Side-chain preferences of an antibody Fv modelled against a helix-turn-helix transcriptional regulator

An aspartate, set between two isoleucines in a helix, is the most distinctive residue of the site considered here on a helix-turn-helix transcriptional regulator. Around it lies a surface of mixed hydrophobic, polar and charged side chains. The binder is an antibody Fv. All structures and outcomes described here come from computation, and none has been checked by experiment.

Target sequence: MVFDLMELKLQRVKNGYTQKDMGKLLEISPSTYNKKENGETKISIEEFANIIDIFGLKDANIFFKQSVDKKQQKKGEI

Starting Fv: VH: EVQLQQSGPELVKPGASVKMSCKASGYDFSLYPIHWNKQSHGKSLEWIGYIMAINGNTGYNHKFKGKATLTVDKSSSTAYMDVRTLTSEDSAVYYCGREKFGALDYWGQGTTLTVSS VL: DVLMTQTPLSLPVSLGDQASISCRSSQTLDFLLGVNLLEWYLQKPGQSPKLLIYKASKRFSGVPDRFSGSGSGTDFTLKISRVEAEDLGVYYCFQSFAYPLTFGGGTKLEIK

Structure prediction before any mutation:
Amino acid sequence: MVFDLMELKLQRVKNGYTQKDMGKLLEISPSTYNKKENGETKISIEEFANIIDIFGLKDANIFFKQSVDKKQQKKGEI
Amino acid sequence: EVQLQQSGPELVKPGASVKMSCKASGYDFSLYPIHWNKQSHGKSLEWIGYIMAINGNTGYNHKFKGKATLTVDKSSSTAYMDVRTLTSEDSAVYYCGREKFGALDYWGQGTTLTVSS
Amino acid sequence: DVLMTQTPLSLPVSLGDQASISCRSSQTLDFLLGVNLLEWYLQKPGQSPKLLIYKASKRFSGVPDRFSGSGSGTDFTLKISRVEAEDLGVYYCFQSFAYPLTFGGGTKLEIK
Repeated sequence: MVFDLMELKLQRVKNGYTQKDMGKLLEISPSTYNKKENGETKISIEEFANIIDIFGLKDANIFFKQSVDKKQQKKGEI
Repeated sequence: EVQLQQSGPELVKPGASVKMSCKASGYDFSLYPIHWNKQSHGKSLEWIGYIMAINGNTGYNHKFKGKATLTVDKSSSTAYMDVRTLTSEDSAVYYCGREKFGALDYWGQGTTLTVSS
Repeated sequence: DVLMTQTPLSLPVSLGDQASISCRSSQTLDFLLGVNLLEWYLQKPGQSPKLLIYKASKRFSGVPDRFSGSGSGTDFTLKISRVEAEDLGVYYCFQSFAYPLTFGGGTKLEIK
């Protein structure tokens, strides 16, 4: 499974947050957030947990692309 | 300084409705969800639900669906909870709380609701 | 619903004692690789609850370092290394892992 950066952007836009808002919520610059959302820098485990919570979600499954064979199989890394 | 100022105590008759408020100050109201909790006298806290201040989306504890309705007014930085069809079992202190990363980091002072015949 | 069980229900102490409060969840609260979505609150008499600990072990701003949280998965502990009079009240654990969000039943810290 691969982390879906498009789903990250979709959830942010769907909830009405700008990249500036996300930066404020995560206590990073808007530029730093932009790089993470574009895949230029990594999202830490703690940052990801915070992002999931910002969107009001209680699982991370929508952010991982599923293989045809195994919908429950996850890559352990983010 | 982050503050949540709740509306004053309510004494109401069974069958009525009440709408209580939670006015936020000291932060950007639109960025943080508001949660509501119920505490019956001498008992633990019970989570009612949340509202996303940015877009008005809600989630409810199944026990409170149809009983409580959460709304926000971004222009006044105020969250509201409407509790309908009141019975004596609704008598409690109701708290609003601001969420940051799953935790309720700031709480209102509570609104006491007394439902009495 | 995730059941949160606190023990003890009442914890009488002398000032200066160490206090330890247990919280057990009916399912794991390990959301993501050791990030446990478990909070501790203190409700002093006549007051609203106040956040003490979030993500199982992180102290909220302004909370004295005599408070520490530990644990993972289903078993969590709040410790107070030296109880002061201002620490008296009811302690609640809270899981922010799964809807509906749920509190423990509370632990009353009181003077012997």

Residues are numbered sequentially along each chain, not by an antibody convention, and binder residues are labelled heavy or light. In the starting model, heavy CDR-H3 lies over target N50, D53 and I54, while CDR-H1 and CDR-H2 meet the target between N15 and L25. Light CDR-L1 covers target I45, F48, A49 and I52. Each variant is compared with the parent, meaning the best design up to that point.

1. Light L33P replaces a CDR-L1 leucine that rests against target I45. The variant is a better predicted binder and becomes the parent. The proline only grazes I45, but light L32 gains contact with target A49 and heavy N55 gains a hydrogen bond to target N15, while heavy F101 leaves target L25. Proline restricts the backbone, so the benefit may lie in the shape of the loop.

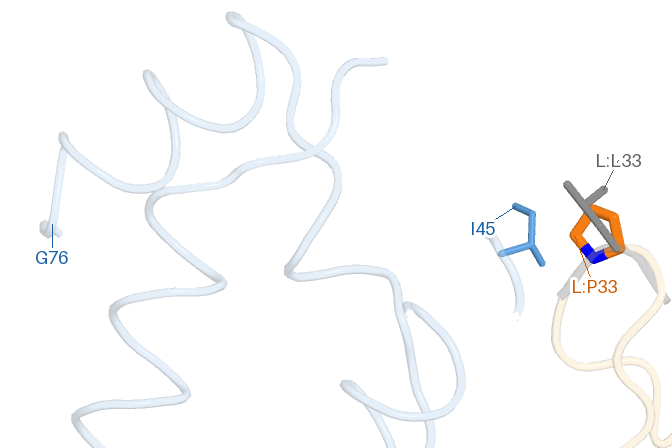
Light L33P near target I45 and G76, with the old side chain in gray, the new one in orange and target residues in blue. Throughout, dashed lines are the polar contacts of just the one model drawn; a bond that most other predictions lack is treated as absent in the text.

2. Heavy F101R puts arginine in place of a CDR-H3 phenylalanine that contacts target L26, N50 and I54 and hydrogen bonds through its backbone to target D53. The mutation is predicted to be strongly deleterious, and the parent is kept. The variant cannot be placed reliably on the target, so there are no new contacts to interpret. At this stage the interface may depend heavily on the packing of the ring.

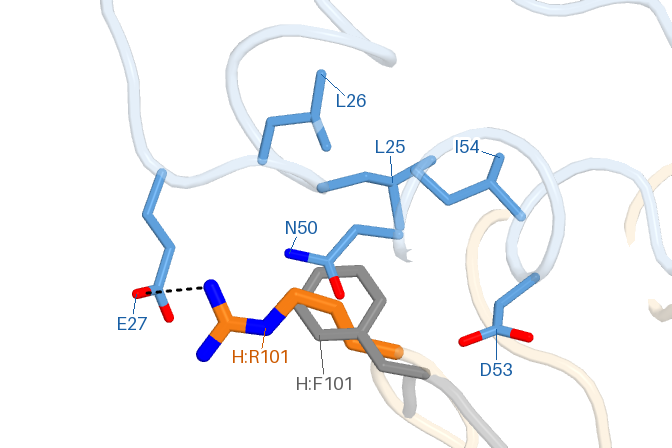
Heavy F101R with target L25, L26, E27, N50, D53 and I54.

3. Heavy F101R is now combined with light F97S, which replaces a CDR-L3 phenylalanine in marginal contact with target K58. The pair gives a poorer predicted binder and is set aside. The arginine lies against target E27 and N50 and forms a salt bridge with E27, but heavy G102 loses its backbone hydrogen bond to target D53, and heavy L31 parts from target L25. The penalty is milder than with arginine alone, which suggests that the smaller residue at light 97 offsets some of it.

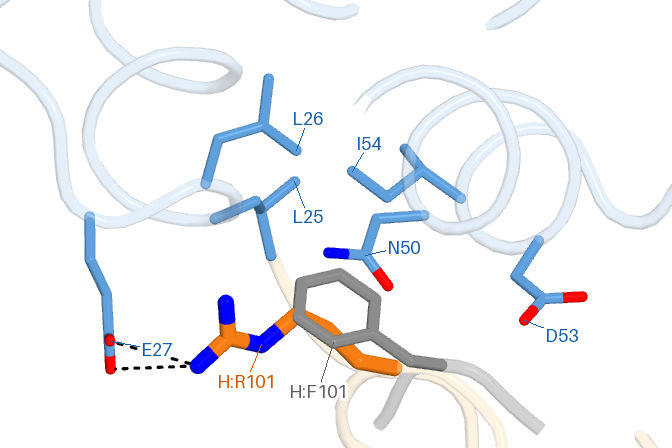
Heavy F101R in the double mutant, with target L25, L26, E27, N50, D53 and I54.

4. Heavy K100H and G102S alter CDR-H3, where the lysine forms a salt bridge with target E27 and the glycine backbone hydrogen bonds to target D53. Together they are predicted to be beneficial, and both are carried forward. The histidine hydrogen bonds to the backbone of target L25, and the serine adds a side-chain bond to D53 while keeping the backbone one. These gains appear to outweigh the losses, which include the E27 salt bridge and another between heavy D28 and target K24. Neither mutation can be credited separately.

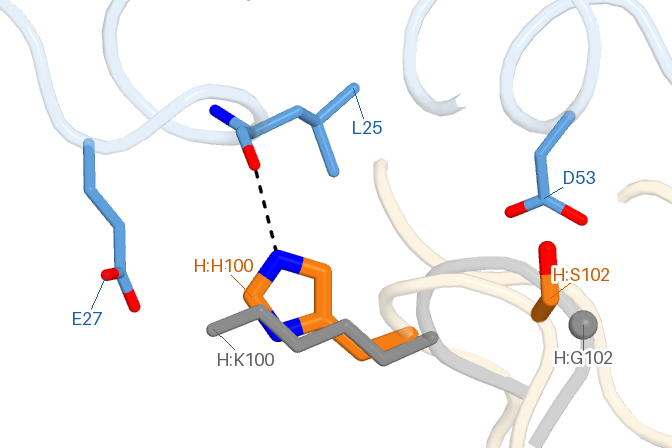
Heavy K100H and G102S with target L25, E27 and D53.

5. Heavy F101I substitutes a branched aliphatic side chain for the ring, which now lies against target E27 and N50. The result is a much poorer predicted binder, and the parent stands. No dependable model of the complex emerges. Hydrophobicity alone seems insufficient here, perhaps because isoleucine cannot reproduce the flat face of phenylalanine.

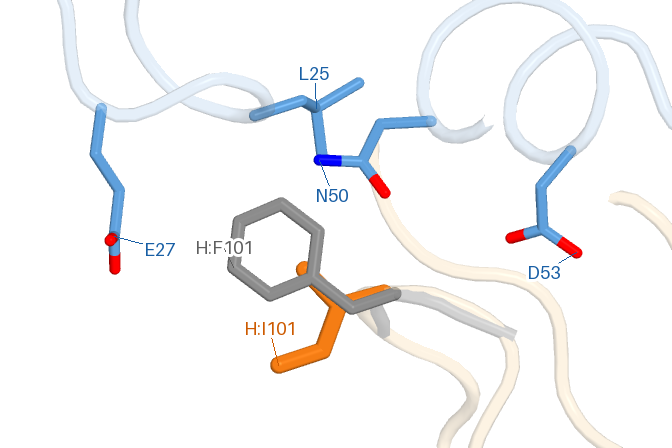
Heavy F101I with target L25, E27, N50 and D53.

6. Heavy L31D changes a CDR-H1 leucine nestled among target Y17, D21, K24 and L25. A strongly deleterious effect is predicted, and the leucine is retained. The binding geometry of the variant is uncertain. A plausible explanation is that aspartate removes nonpolar packing while bringing a negative charge close to target D21.

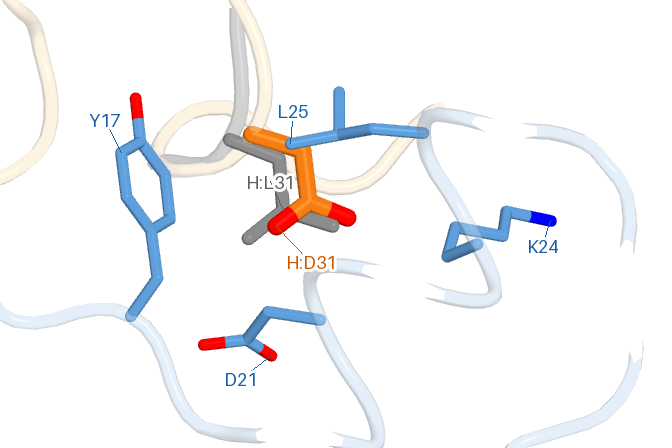
Heavy L31D, laid onto the pose of the parent, with target Y17, D21, K24 and L25.

7. Light F31L and F97Y replace a CDR-L1 ring that contacts target A49, I52 and K58 and a CDR-L3 ring that only brushes that lysine. This variant is a poorer predicted binder and is not kept. The leucine holds A49 and I52 but loses K58, and the tyrosine remains peripheral. Among other losses, light Y99 no longer hydrogen bonds to the backbone of target G56. Reduced reach at light 31 or added bulk at light 97 could be responsible.

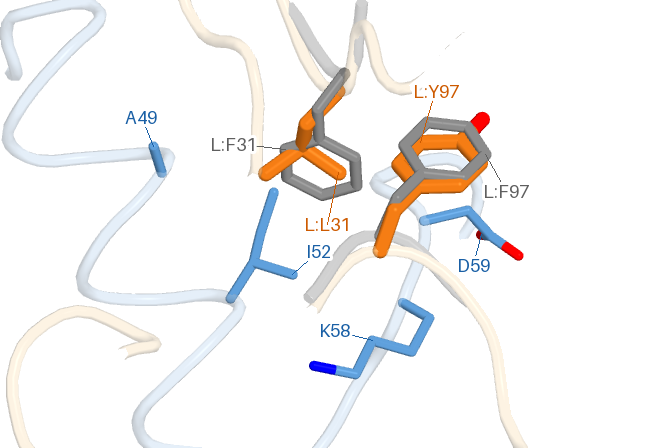
Light F31L and F97Y with target A49, I52, K58 and D59.

8. Heavy F101W enlarges the aromatic side chain that meets target E27 and N50. The mutation is predicted to be strongly deleterious, so phenylalanine stays. Tryptophan keeps these contacts and adds a backbone hydrogen bond to target D53, so the contacts do not explain the result. The larger ring may be difficult for the loop to accommodate.

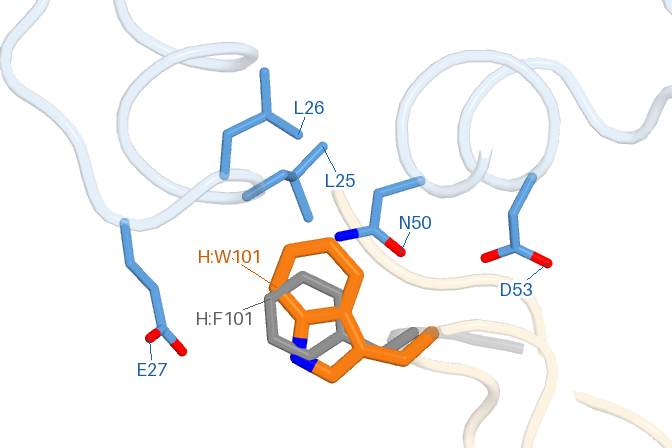
Heavy F101W with target L25, L26, E27, N50 and D53.

9. Light F97V shrinks the CDR-L3 residue at the fringe of target K58. It yields a better predicted binder, which becomes the parent. Valine scarcely reaches the target either, while elsewhere heavy M52 gains contact with target Y17 and light P33 loses contact with target I45. The effect is probably indirect, and a preference for a smaller residue here would agree with the serine and tyrosine variants.

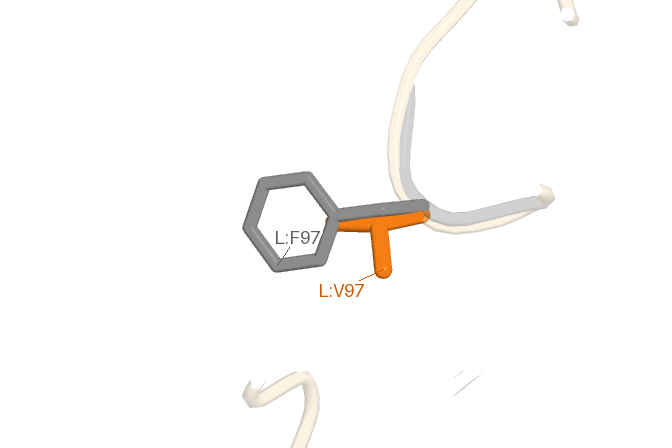
Light F97V, with no target residue close enough to be drawn.

10. Heavy P33I and M52Q change a CDR-H1 proline with no persistent target contact and a CDR-H2 methionine lying against target Y17 and F55. The combination is predicted to be beneficial and is adopted. The glutamine hydrogen bonds to target N15, and the isoleucine lightly touches target D53, I54 and G56. Heavy L31 exchanges its packing against target Y17 for a backbone hydrogen bond, and light V35 reaches target I45 and E46. The new polar contacts may help, although the contributions of the two mutations are not separated.

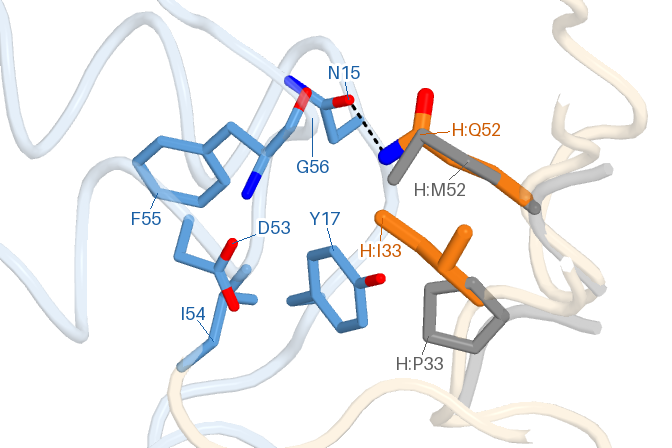
Heavy M52Q and P33I with target N15, Y17, D53, I54, F55 and G56.

11. Heavy F101R is made in the current parent, where the phenylalanine contacts target L26, E27 and N50. This time it is predicted to be neutral, and the parent is unchanged. Arginine forms a salt bridge with E27 and heavy L31 regains its packing with target Y17, while light V35 withdraws from target I45 and E46. The contrast with variants 2 and 3 suggests that the intervening mutations make the interface less reliant on the ring.

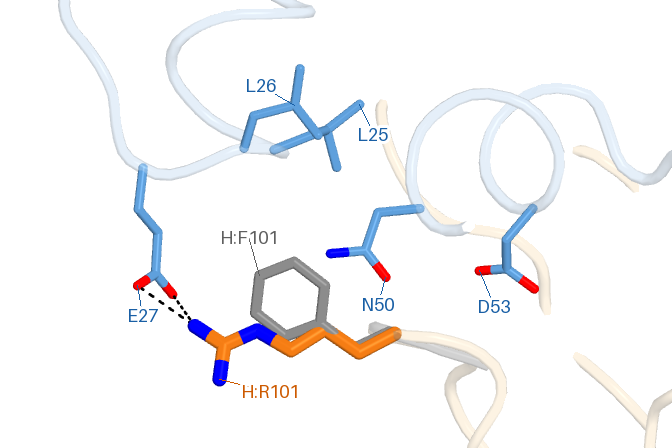
Heavy F101R with target L25, L26, E27, N50 and D53.

12. Heavy Q52L exchanges the amide that hydrogen bonds to target N15 for a nonpolar side chain. The variant is a poorer predicted binder, and glutamine is retained. Leucine settles against target F55 without the bond to N15, and light V35 loses contact with target E46. The packing available to this shorter, branched residue apparently does not repay the lost polar contact.

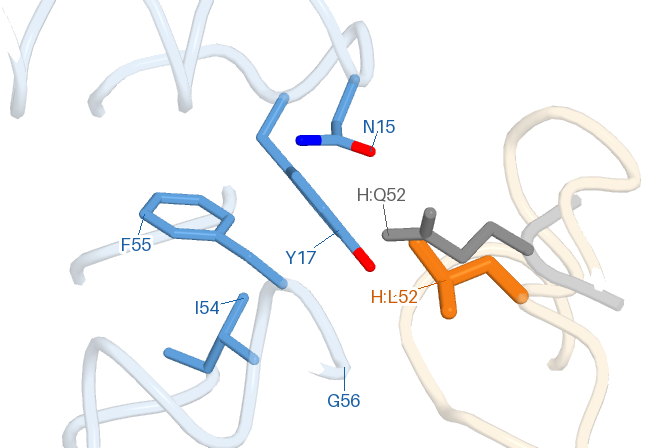
Heavy Q52L with target N15, Y17, I54, F55 and G56.

13. Heavy E99N replaces a CDR-H3 glutamate that sits directly against target D53. The prediction is that the mutation is beneficial, and it passes into the parent. Asparagine hydrogen bonds to D53, although heavy N55 gives up a hydrogen bond to target N15. The likely reason for the gain is that repulsion between neighbouring carboxylates gives way to a neutral amide donating a hydrogen bond.

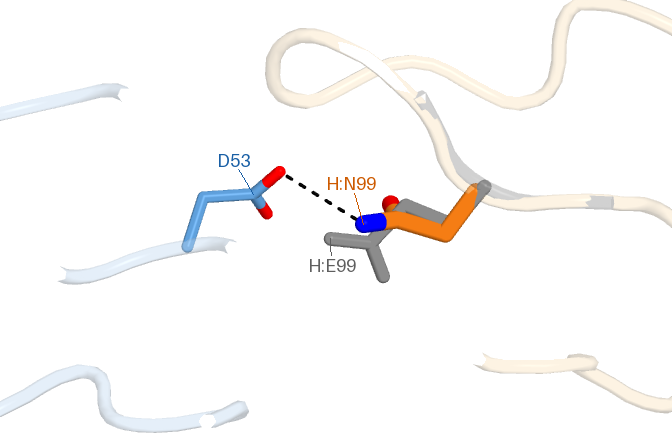
Heavy E99N with target D53.

14. Heavy S102N lengthens a residue that, in this parent, bonds to target D53 through its backbone. Predicted binding is essentially unchanged, and serine is kept. Asparagine preserves that bond and adds packing and a side-chain hydrogen bond to D53, while heavy D28 recovers its salt bridge with target K24. The extra contacts bring no clear advantage, possibly because the aspartate is already well supplied with partners.

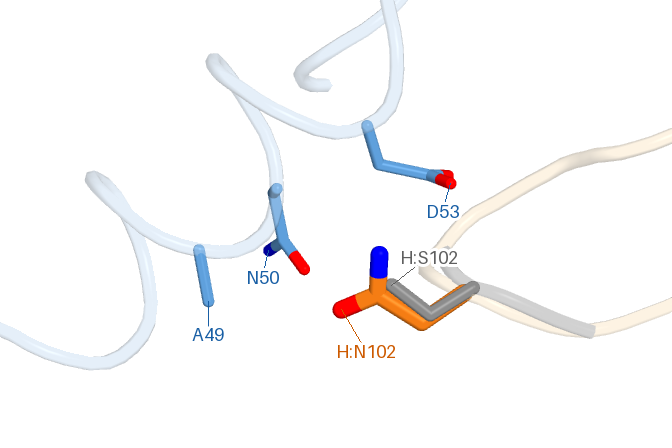
Heavy S102N with target A49, N50 and D53.

15. Light L32Y alters the CDR-L1 leucine seated in the hydrophobic patch of target I45, F48, A49 and F64. The mutation is predicted to be neutral and is not carried forward. Tyrosine retains only I45, but light F31 picks up target I45 and F48 while releasing target K58. The neighbouring ring may therefore compensate by covering part of the vacated patch.

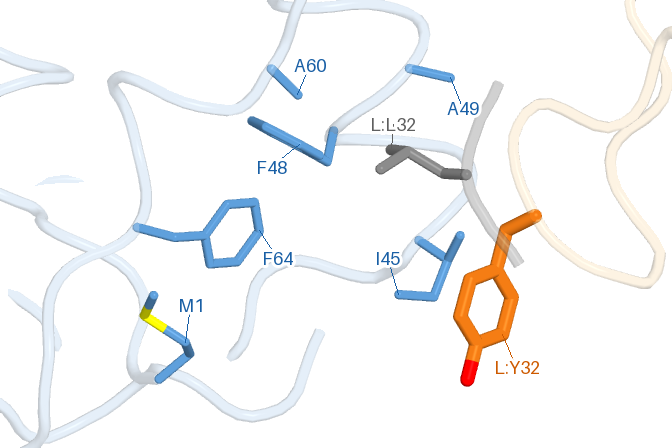
Light L32Y with target M1, I45, F48, A49, A60 and F64.

16. Light L32M and Y99N change the same leucine together with a CDR-L3 tyrosine that lies against target G56 and K58 and hydrogen bonds to the G56 backbone. A poorer predicted binder results, leaving the parent in place. Methionine keeps the hydrophobic patch apart from F64, whereas asparagine makes no lasting contact with the target. Heavy Y50 takes up a bond to the G56 backbone, but heavy L31 loses its bond to target Y17. Loss of the tyrosine seems the likelier cause, though no variant isolates it.

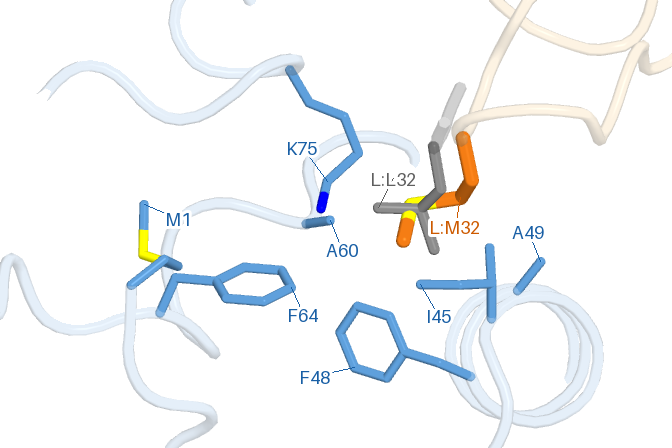
Light L32M with nearby target residues, including I45, F48, A49 and F64.

17. Heavy Q52M and light F31L replace the glutamine, now bonded to target N15 and the backbone of target I54, and the phenylalanine contacting target A49, I52 and K58. The pair is predicted to be neutral, and the parent is retained. Methionine lies along target N15, Y17 and F55, leucine keeps A49 and K58, and heavy N55 regains a hydrogen bond to N15. Flexible methionine may replace the polar contacts at heavy 52 with broader packing than leucine achieves there, although the two mutations could also offset each other.

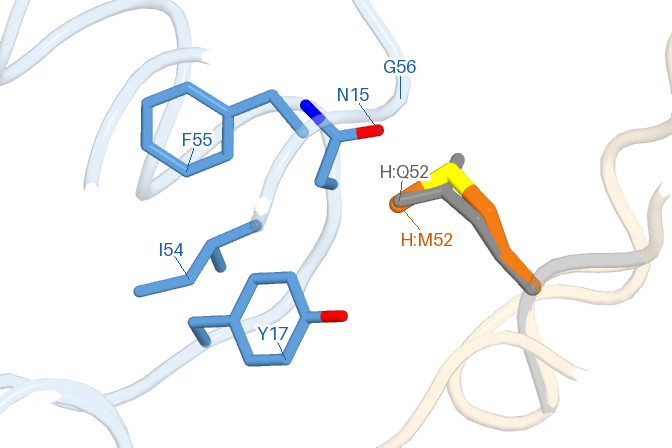
Heavy Q52M with target N15, Y17, I54, F55 and G56.

The best design overall is variant 13, a much better predicted binder than the starting Fv, with a confidently modelled interface. It carries heavy P33I, M52Q, E99N, K100H and G102S, together with light L33P and F97V.

Final Fv: VH: EVQLQQSGPELVKPGASVKMSCKASGYDFSLYIIHWNKQSHGKSLEWIGYIQAINGNTGYNHKFKGKATLTVDKSSSTAYMDVRTLTSEDSAVYYCGRNHFSALDYWGQGTTLTVSS VL: DVLMTQTPLSLPVSLGDQASISCRSSQTLDFLPGVNLLEWYLQKPGQSPKLLIYKASKRFSGVPDRFSGSGSGTDFTLKISRVEAEDLGVYYCFQSVAYPLTFGGGTKLEIK

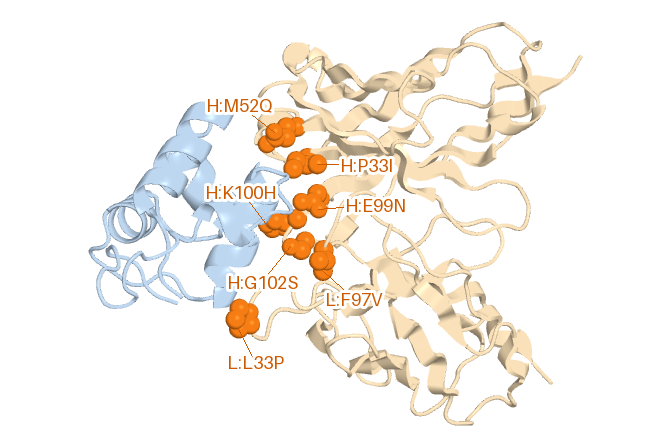
The whole final complex, with the target in pale blue, the binder in pale orange and the side chains that differ from the start as orange spheres.

The predictions favor a binder that meets target D53 with neutral hydrogen-bonding groups, here the asparagine at heavy 99 and the backbone of heavy S102. Beside them, heavy H100 bonds to the backbone of target L25, and phenylalanine at heavy 101 covers target E27 and N50, matched by arginine only in a later parent. Heavy 31 suits a nonpolar leucine against target D21, K24 and L25. Heavy 52 suits a long, unbranched side chain that reaches target N15, with glutamine retained and methionine a possible alternative.

On the light chain, the models favor hydrophobic residues at 31 and 32 over target I45, F48, A49 and I52, with some latitude in their identity, along with proline at 33 and a residue smaller than phenylalanine at 97. Light Y99 against target G56 and K58 appears worth preserving. Light K55 and light K58 form salt bridges with target E46, although neither is varied. The predictions argue against acidic residues at heavy 31 or 99, each of which faces a target aspartate, against isoleucine or tryptophan at heavy 101, and against leucine at heavy 52.